# Side-chain swaps in a minibinder against a Magnetospirillum FCP1 homology domain

The target is an FCP1 homology domain-containing protein from Magnetospirillum: MAVLYLDIDGPLLRSAVPGAVWNAGWEIAPHAGAFLRWAVEHHTPYWLTTRDRSGSHAGIVRAFRECSNWDDALEPLLLRITPLRWDASKAAAINMQADFYWIDDDPGPFDLMLLEQQGRRDRWIEANTDVFPDALLAVMAVIDVLTNAYFAPT

The starting design is a 65-residue minibinder: MRSRARRRLDRLKRKLSKLPDDDPYVGKIQEVAANAEAYETDEQIDYAVNLAEKALRRYNRRRAR

Folding the sequences together gives this model.
Amino acid sequence: MAVLYLDIDGPLLRSAVPGAVWNAGWEIAPHAGAFLRWAVEHHTPYWLTTRDRSGSHAGIVRAFRECSNWDDALEPLLLRITPLRWDASKAAAINMQADFYWIDDDPGPFDLMLLEQQGRRDRWIEANTDVFPDALLAVMAVIDVLTNAYFAPT
Amino acid sequence: MRSRARRRLDRLKRKLSKLPDDDPYVGKIQEVAANAEAYETDEQIDYAVNLAEKALRRYNRRRAR
């Protein structure tokens, strides 16, 4: 079991029309529902996203609901994930002492510097579903190994 | 001649074939590698190989202890 810091844009939402201008619309990435269910059932997920900085679900739920492939079954999963309060830096909101992974497509250079200073850059897992539609399948499999390989349940 | 990314994937799959085939964590890494065979670009293959190698390094460290 780990702490998971979840970005939304990139890992879970992708452009509905690749290469389109702003406001072309968003869609929910492949395997996002399975990923969110896995996260809440096996780990301790938090929202760490520009869709909300205040610790509220409102902007997060709205972002998903506005997607062309919105599924009402996702709403309970979204609400089970605690949104973090954060301001200028996502990495400043991360508990660097926890056993965490941060799933994000594009951390800022300051955030990467903070991770490096704590020897934690390996805890960032890149996930960009605009480029790699199946990224969430790979991320789930890899985090399962990273969190359980030492204490395999046999 | 296969691309560098394809050669990396081939090497990864050979490493995985030497590990216990009944270990569920080996199976998870093998699934990542198997899915990458179908990817269209070297960038996508390299992404999958990089993730799988991260997991494999953790697995091997524990197995060696």

The site centres on a largely hydrophobic helical face of the target, made of A135, A138, V142, V145 and L146, with the acidic D144 at its edge. Beside it lie a loop carrying V131, F132 and D134 and a strand carrying I125 and E126. The binder meets this surface with its second and third helices. Throughout, residues numbered above 100 belong to the target and the others to the binder. All structures and binding outcomes here are computed, not measured.

Mutant 1. The first swap is Y25->N, and the predicted result is a gain in binding over the starting design. On helix 2, the tyrosine lies across the target's D144, V145, N148 and A149, whereas the small, polar asparagine touches only V145. Elsewhere, the binder's R58 gains a hydrogen bond to Y101. That bond may help, but the local contacts alone do not explain the gain. This mutant becomes the incumbent, the best design so far and the basis for the next swap.

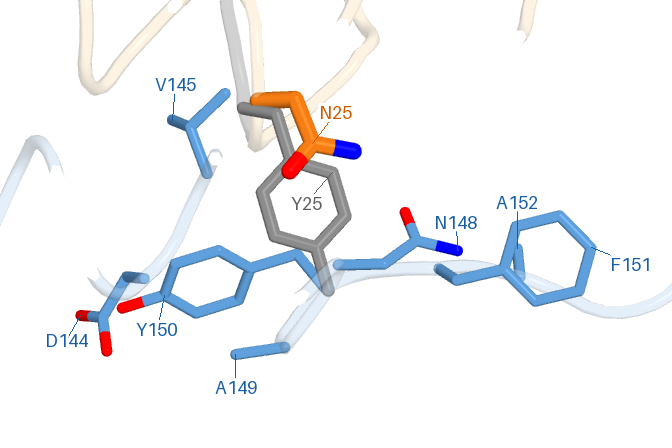
Y25->N, with the old side chain gray, the new one orange and target residues, including D144, V145, N148 and A149, blue. Dashes in these pictures mark polar contacts in a single prediction; only those that persist from model to model count as bonds in the text.

Mutant 2. The binder is modified through Q44->W, and its predicted affinity falls sharply. The glutamine, on helix 3, hydrogen-bonds to the backbone of V131 and rests against F132. Tryptophan keeps the F132 contact but loses the bond, while the binder's Y39 leaves F132 and its K54 leaves I125. The bulky ring probably cannot stand in for an amide that fits the target's loop.

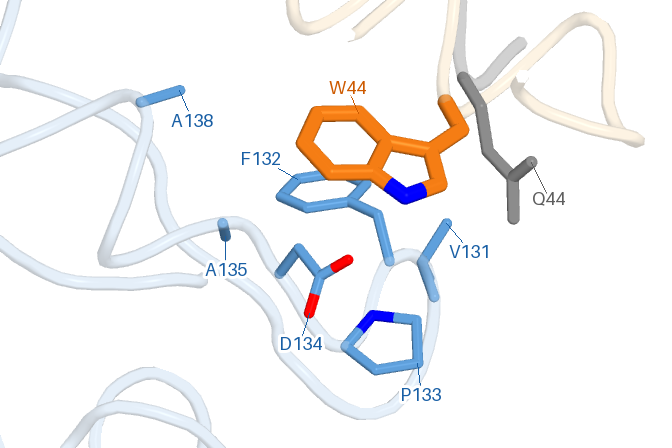
Q44->W beside the target's V131, F132 and P133.

Mutant 3. With R58->L, the modelled interaction is badly undermined. This helix 3 arginine hydrogen-bonds to Y101 and the L146 backbone, although it sits near the like-charged R123. Leucine keeps only the packing against L146. The binder's K54 also loses touch with L146, and its R62 loses a bond to the V145 backbone, so the cost may lie in disturbing these neighbours as well as in removing arginine.

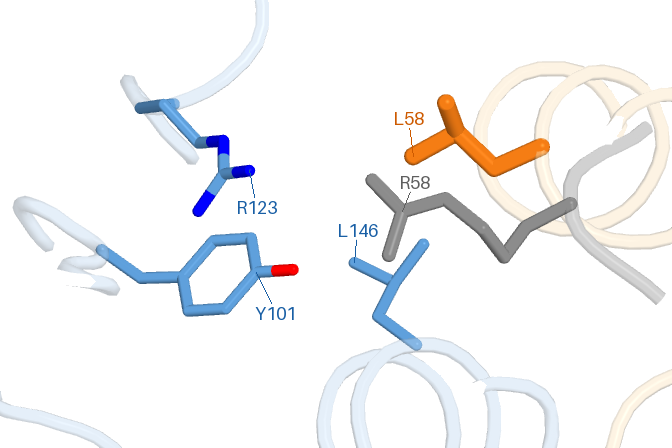
R58->L with the target's Y101, R123 and L146.

Mutant 4. For Y47->Q, computed binding shows a large loss relative to the incumbent. From helix 3, the tyrosine hydrogen-bonds to the E126 backbone and lies against E126, F132 and A135, linking strand, loop and helix. Glutamine reaches only F132, and the binder's L51 loses A138. New contacts from K28 to Y150 and from A48 to F132 apparently cannot replace a ring that both fills space and positions a hydroxyl.

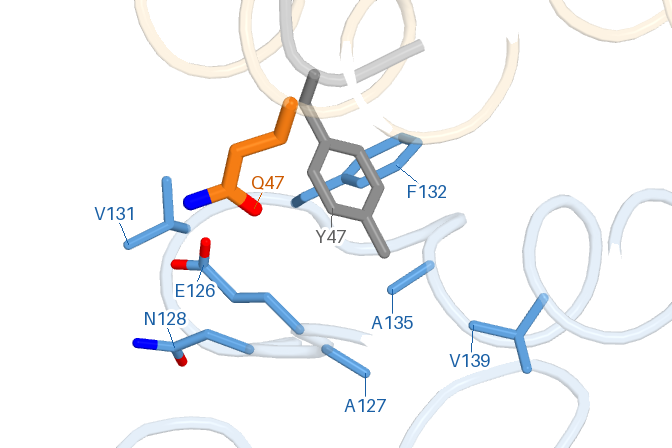
Y47->Q among the target's E126, F132 and A135.

Mutant 5. The swap Y39->A makes predicted affinity drop steeply. Y39 sits in a binder loop and leans on the target's F132, while alanine makes no lasting contact with the target. A methyl group is presumably too short to cover F132 as an aromatic ring can.

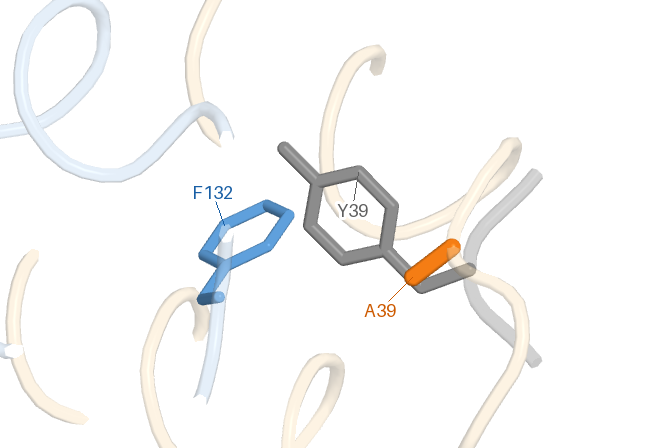
Y39->A next to the target's F132.

Mutant 6. Owing to E43->K, the modelled interaction is reinforced. The glutamate on helix 3 touches V131 alone, and lysine touches both V131 and F132. Its longer hydrocarbon stem may suit these nonpolar residues, and its positive charge may suit a region that holds E126 and D134, although no salt bridge appears. This mutant, carrying N25 and K43, is the new incumbent.

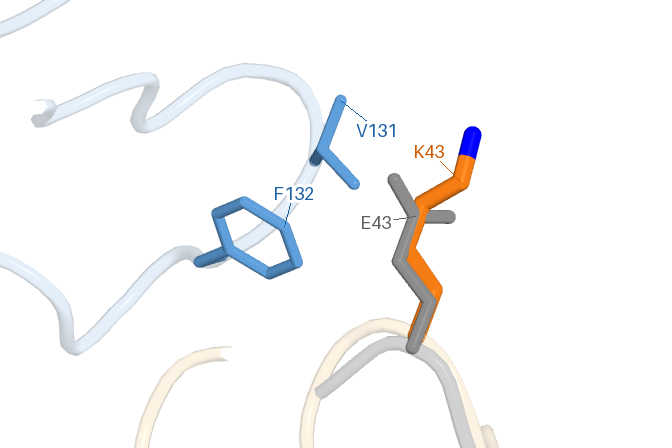
E43->K with the target's V131 and F132.

Mutant 7. Binding is next computed for R58->S, and the result is parity with the incumbent, which stays in place. Serine gives up the hydrogen bonds to Y101 and the L146 backbone and only grazes L146, while the binder's Q44 loses its packing on F132. Relief from repulsion by R123 may offset this. Yet leucine removes the same charge and bonds in mutant 3, so its cost may reflect its own shape or the earlier background.

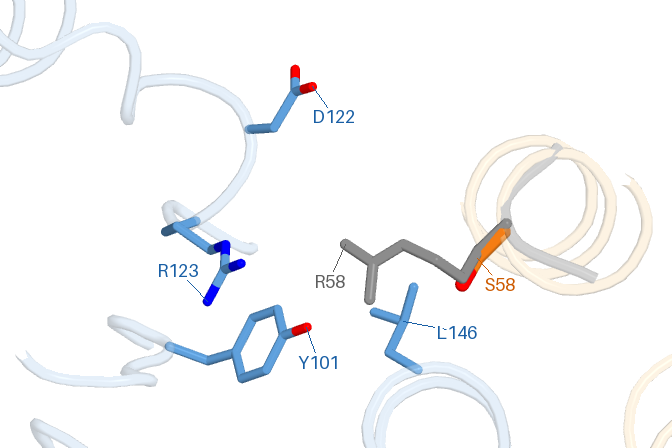
R58->S near the target's Y101, D122, R123 and L146.

Mutant 8. When the binder takes Y39->N, its expected affinity falls a long way. In this incumbent the loop tyrosine only brushes D134, and asparagine has no stable partner, so the direct contacts explain little. Further off, N25 loses V145, R58 its bond to Y101, and R62 its bond to the L146 backbone. Together with the alanine result, this suggests that the ring helps seat the whole binder.

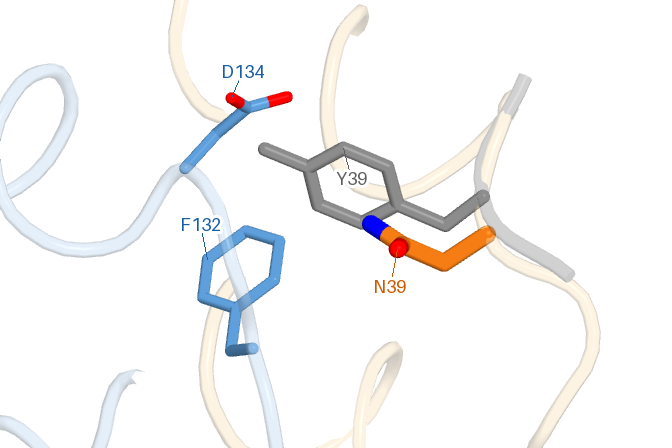
Y39->N beside the target's F132 and D134.

Mutant 9. Because of Q44->E, the predicted interaction is much weakened. Glutamate has almost the shape of glutamine and still meets F132, but the bond to the V131 backbone disappears, and a new contact between R62 and F151 does not compensate. Charged glutamate cannot donate a hydrogen bond as the amide does. Since tryptophan loses the same bond, that bond is probably central to this position.

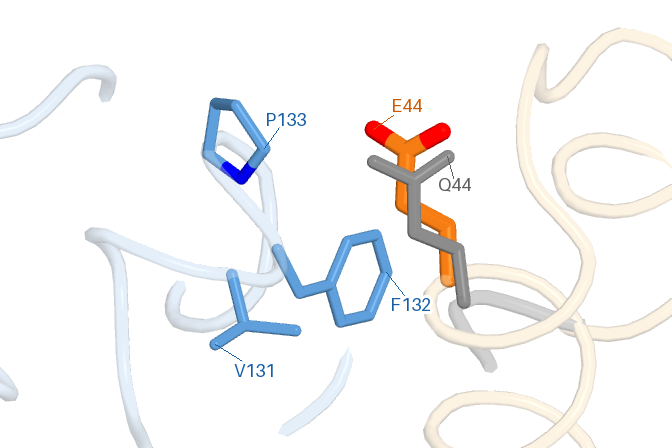
Q44->E with the target's V131, F132 and P133.

Mutant 10. The Y47->N mutant is predicted to bind far less well than the incumbent. Like glutamine, asparagine retains F132 but gives up A135 and both the packing and the backbone bond at E126. The binder's N25, Y59 and R62 all pick up F151, without rescuing the design. Neither amide seems to have the reach or the flat surface that tyrosine supplies.

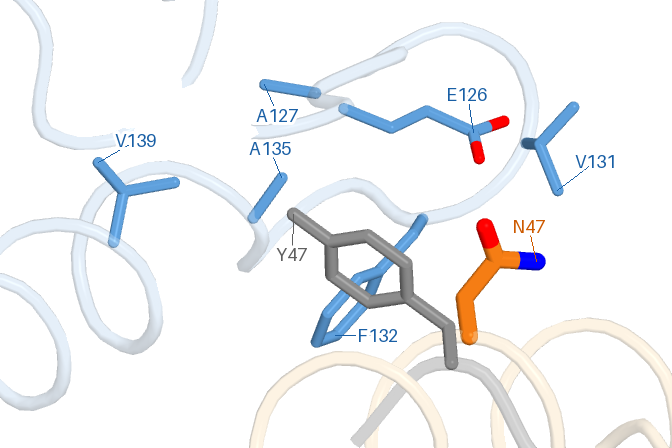
Y47->N among the target's E126, A127, F132 and A135.

Mutant 11. The binder is altered by N25->K, and its computed affinity falls markedly. In the incumbent, asparagine nestles against V145 and Y150. Lysine leaves both to touch and hydrogen-bond with N148, while the binder's K28 gains a salt bridge to D144 and contact with V145. These additions look attractive, but a compact residue against V145 and Y150 may be worth more.

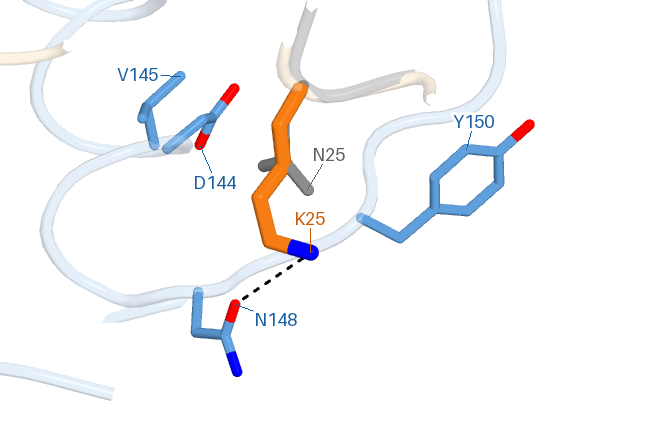
N25->K near the target's D144, V145, N148 and Y150.

Mutant 12. With K28->D, the modelled interaction is severely undermined. The helix 2 lysine rests on Y150. Aspartate keeps that contact, hydrogen-bonds to Y150 and touches A141, but it puts a negative charge close to D144. The binder's Q44 also loses its packing on F132. Repulsion between the two carboxylates is a likely part of the cost.

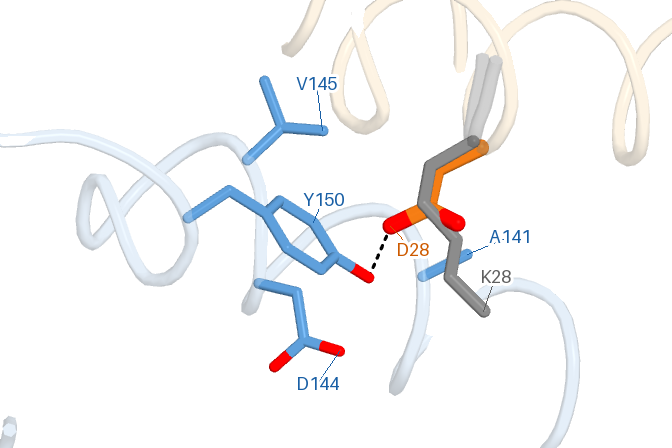
K28->D with the target's A141, D144 and Y150.

Mutant 13. For K28->V, the prediction is a heavy loss of binding against the incumbent. Valine adds A141 and V145 to the Y150 contact, and L51 gains V142, but N25 loses V145. Valine is uncharged, so repulsion cannot account for both results at this position. Both swaps remove a long, flexible, positive side chain near D144, which may be what matters.

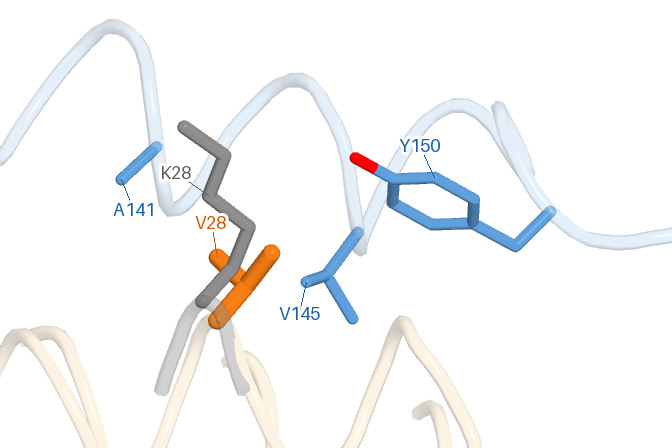
K28->V beside the target's A141, V145 and Y150.

Mutant 14. After the swap N25->I, expected affinity is far lower. Isoleucine keeps the asparagine's contacts with V145 and Y150 and adds F151. K28 gains a salt bridge to D144 and L51 touches V142, while R62 loses its bond to the V145 backbone. The contacts give no clear reason for so large a loss.

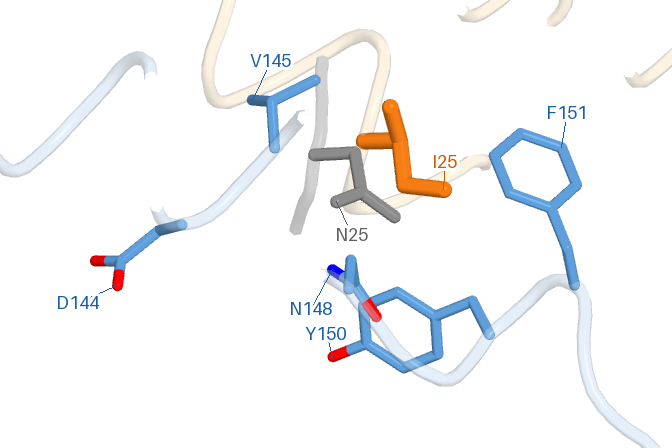
N25->I among the target's V145, Y150 and F151.

Mutant 15. Through N35->L, the predicted interaction is strengthened. The helix 2 asparagine scarcely reaches L137, whereas leucine settles against D134, L137 and A138. The binder's Y39 now touches P133 and hydrogen-bonds to both the backbone and the side chain of D134, although R58 loses its bond to Y101. Leucine plausibly fills an underused, largely nonpolar patch and helps position the adjoining binder loop. L35 joins N25 and K43 in the new incumbent.

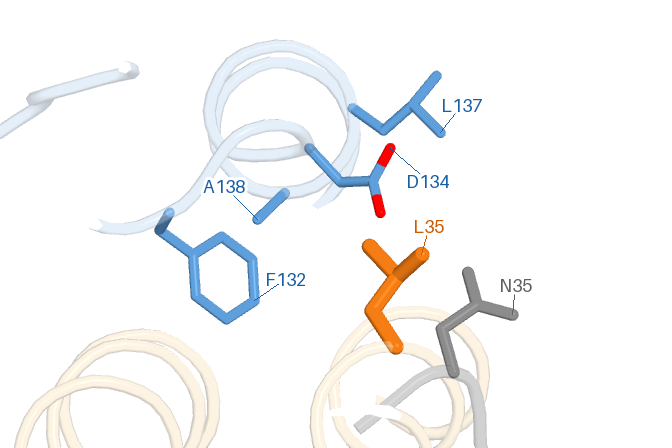
N35->L with the target's F132, D134, L137 and A138.

Mutant 16. The swap N25->Y restores the starting residue, and computed binding is level with the incumbent. Tyrosine keeps V145, adds N148 and A149, and bonds to the N148 backbone. K28 forms a salt bridge with D144, while Y47 loses A127. The advantage of asparagine in mutant 1 therefore seems to depend on the rest of the sequence. The incumbent keeps N25.

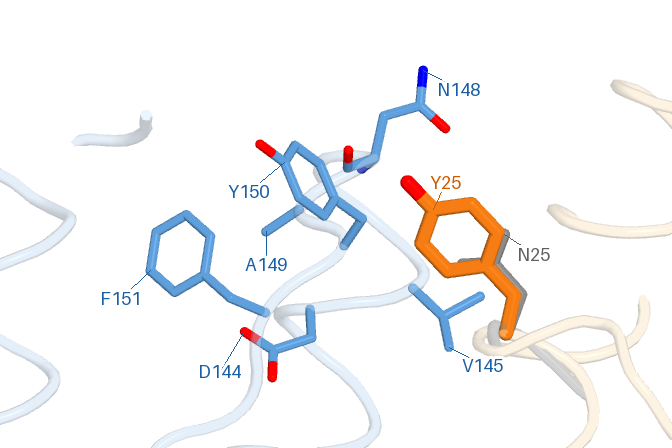
N25->Y near the target's V145, N148 and A149.

Mutant 17. The binder is modified through K54->I, and its predicted affinity holds steady. On helix 3, lysine bonds to the D122 backbone and lies along I125 and L146, of which isoleucine keeps only L146. Q44 and L51 lose packing on V131 and A138, respectively. A hydrogen bond from N25 to N148 and a salt bridge from K28 to D144 may balance these losses. The swap is not carried forward.

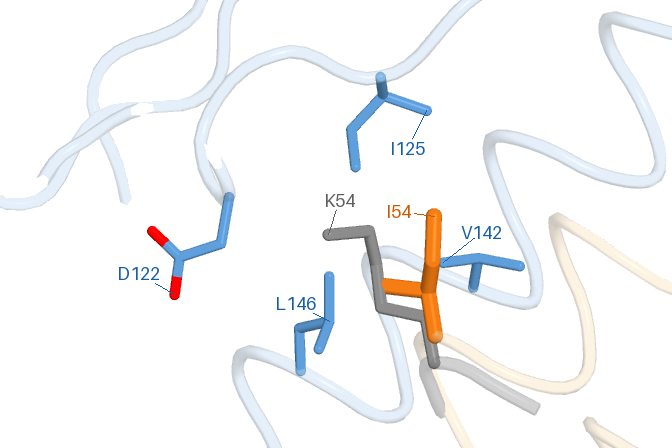
K54->I with the target's D122, I125 and L146.

Mutant 18. With E31->R, the modelled interaction is essentially undisturbed. Neither side chain at this helix 2 position holds a contact with the target, which probably explains why reversing the charge matters so little. Nearby, K28 trades A141 for a salt bridge with D144. The incumbent keeps E31.

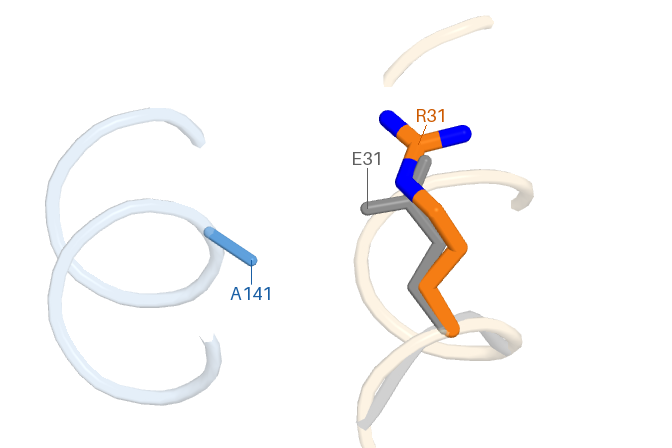
E31->R and the target's A141.

Mutant 19. For L51->F, the result is a large predicted loss relative to the incumbent. The helix 3 leucine touches only A138, while phenylalanine also reaches I125, F132, V139 and V142. Some other contacts form, including a bond from Y47 to E126, but I29, L35 and Q44 lose their packing on V145, A138 and V131, respectively. The larger ring may act as a wedge, gaining contacts at its neighbours' expense.

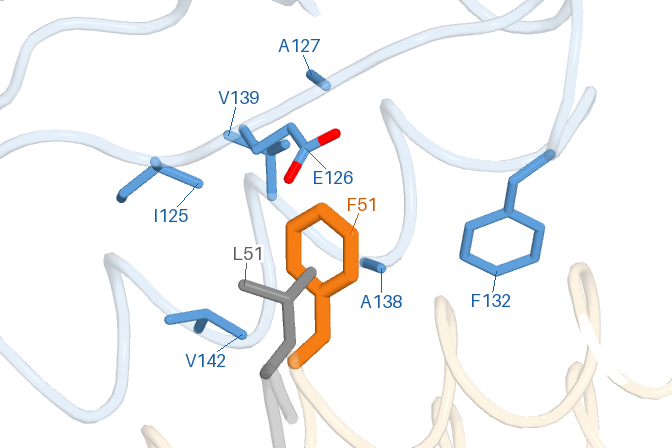
L51->F among the target's I125, F132, A138, V139 and V142.

The best design overall is mutant 15, which combines Y25->N, N35->L and E43->K and is predicted to bind far better than the start: MRSRARRRLDRLKRKLSKLPDDDPNVGKIQEVAALAEAYETDKQIDYAVNLAEKALRRYNRRRAR

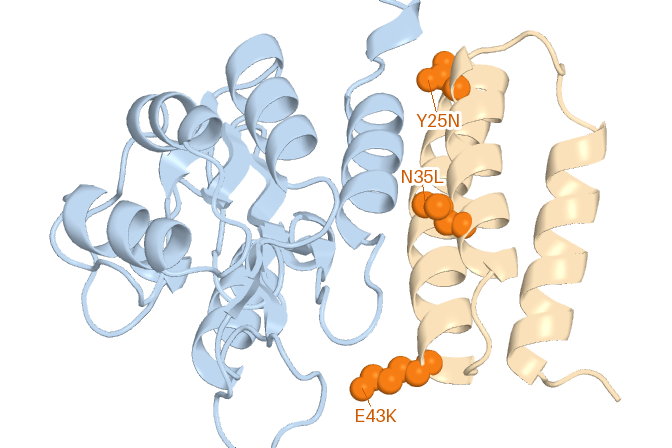
The whole final complex, with the target pale blue, the binder pale orange and the side chains that differ from the start as orange spheres.

The predictions favor a binder that surrounds the target's F132 and hydrogen-bonds to the nearby backbone. That means tyrosine at 47 to reach E126, glutamine at 44 to bond with V131, and tyrosine at 39 to cover F132 through D134. Beside them, lysine at 43 does better than glutamate. Against the target's helical face, the predictions favor medium-sized nonpolar side chains, particularly leucine at 35 and 51, with the untested I29, V32 and A55 completing the surface. Near D144 and Y150 they favor lysine at 28 and asparagine at 25, although tyrosine at 25 does about as well in the final background. There is some freedom for arginine at 31, isoleucine at 54 and serine at 58.

The predictions argue against shortening either Y39 or Y47, replacing the amide at 44, putting aspartate or valine at 28, lysine or isoleucine at 25, leucine at 58, or phenylalanine at 51. Several of these swaps touch more of the target than the residues they replace, so judge each side chain by what happens to its neighbours as well as by its own contacts.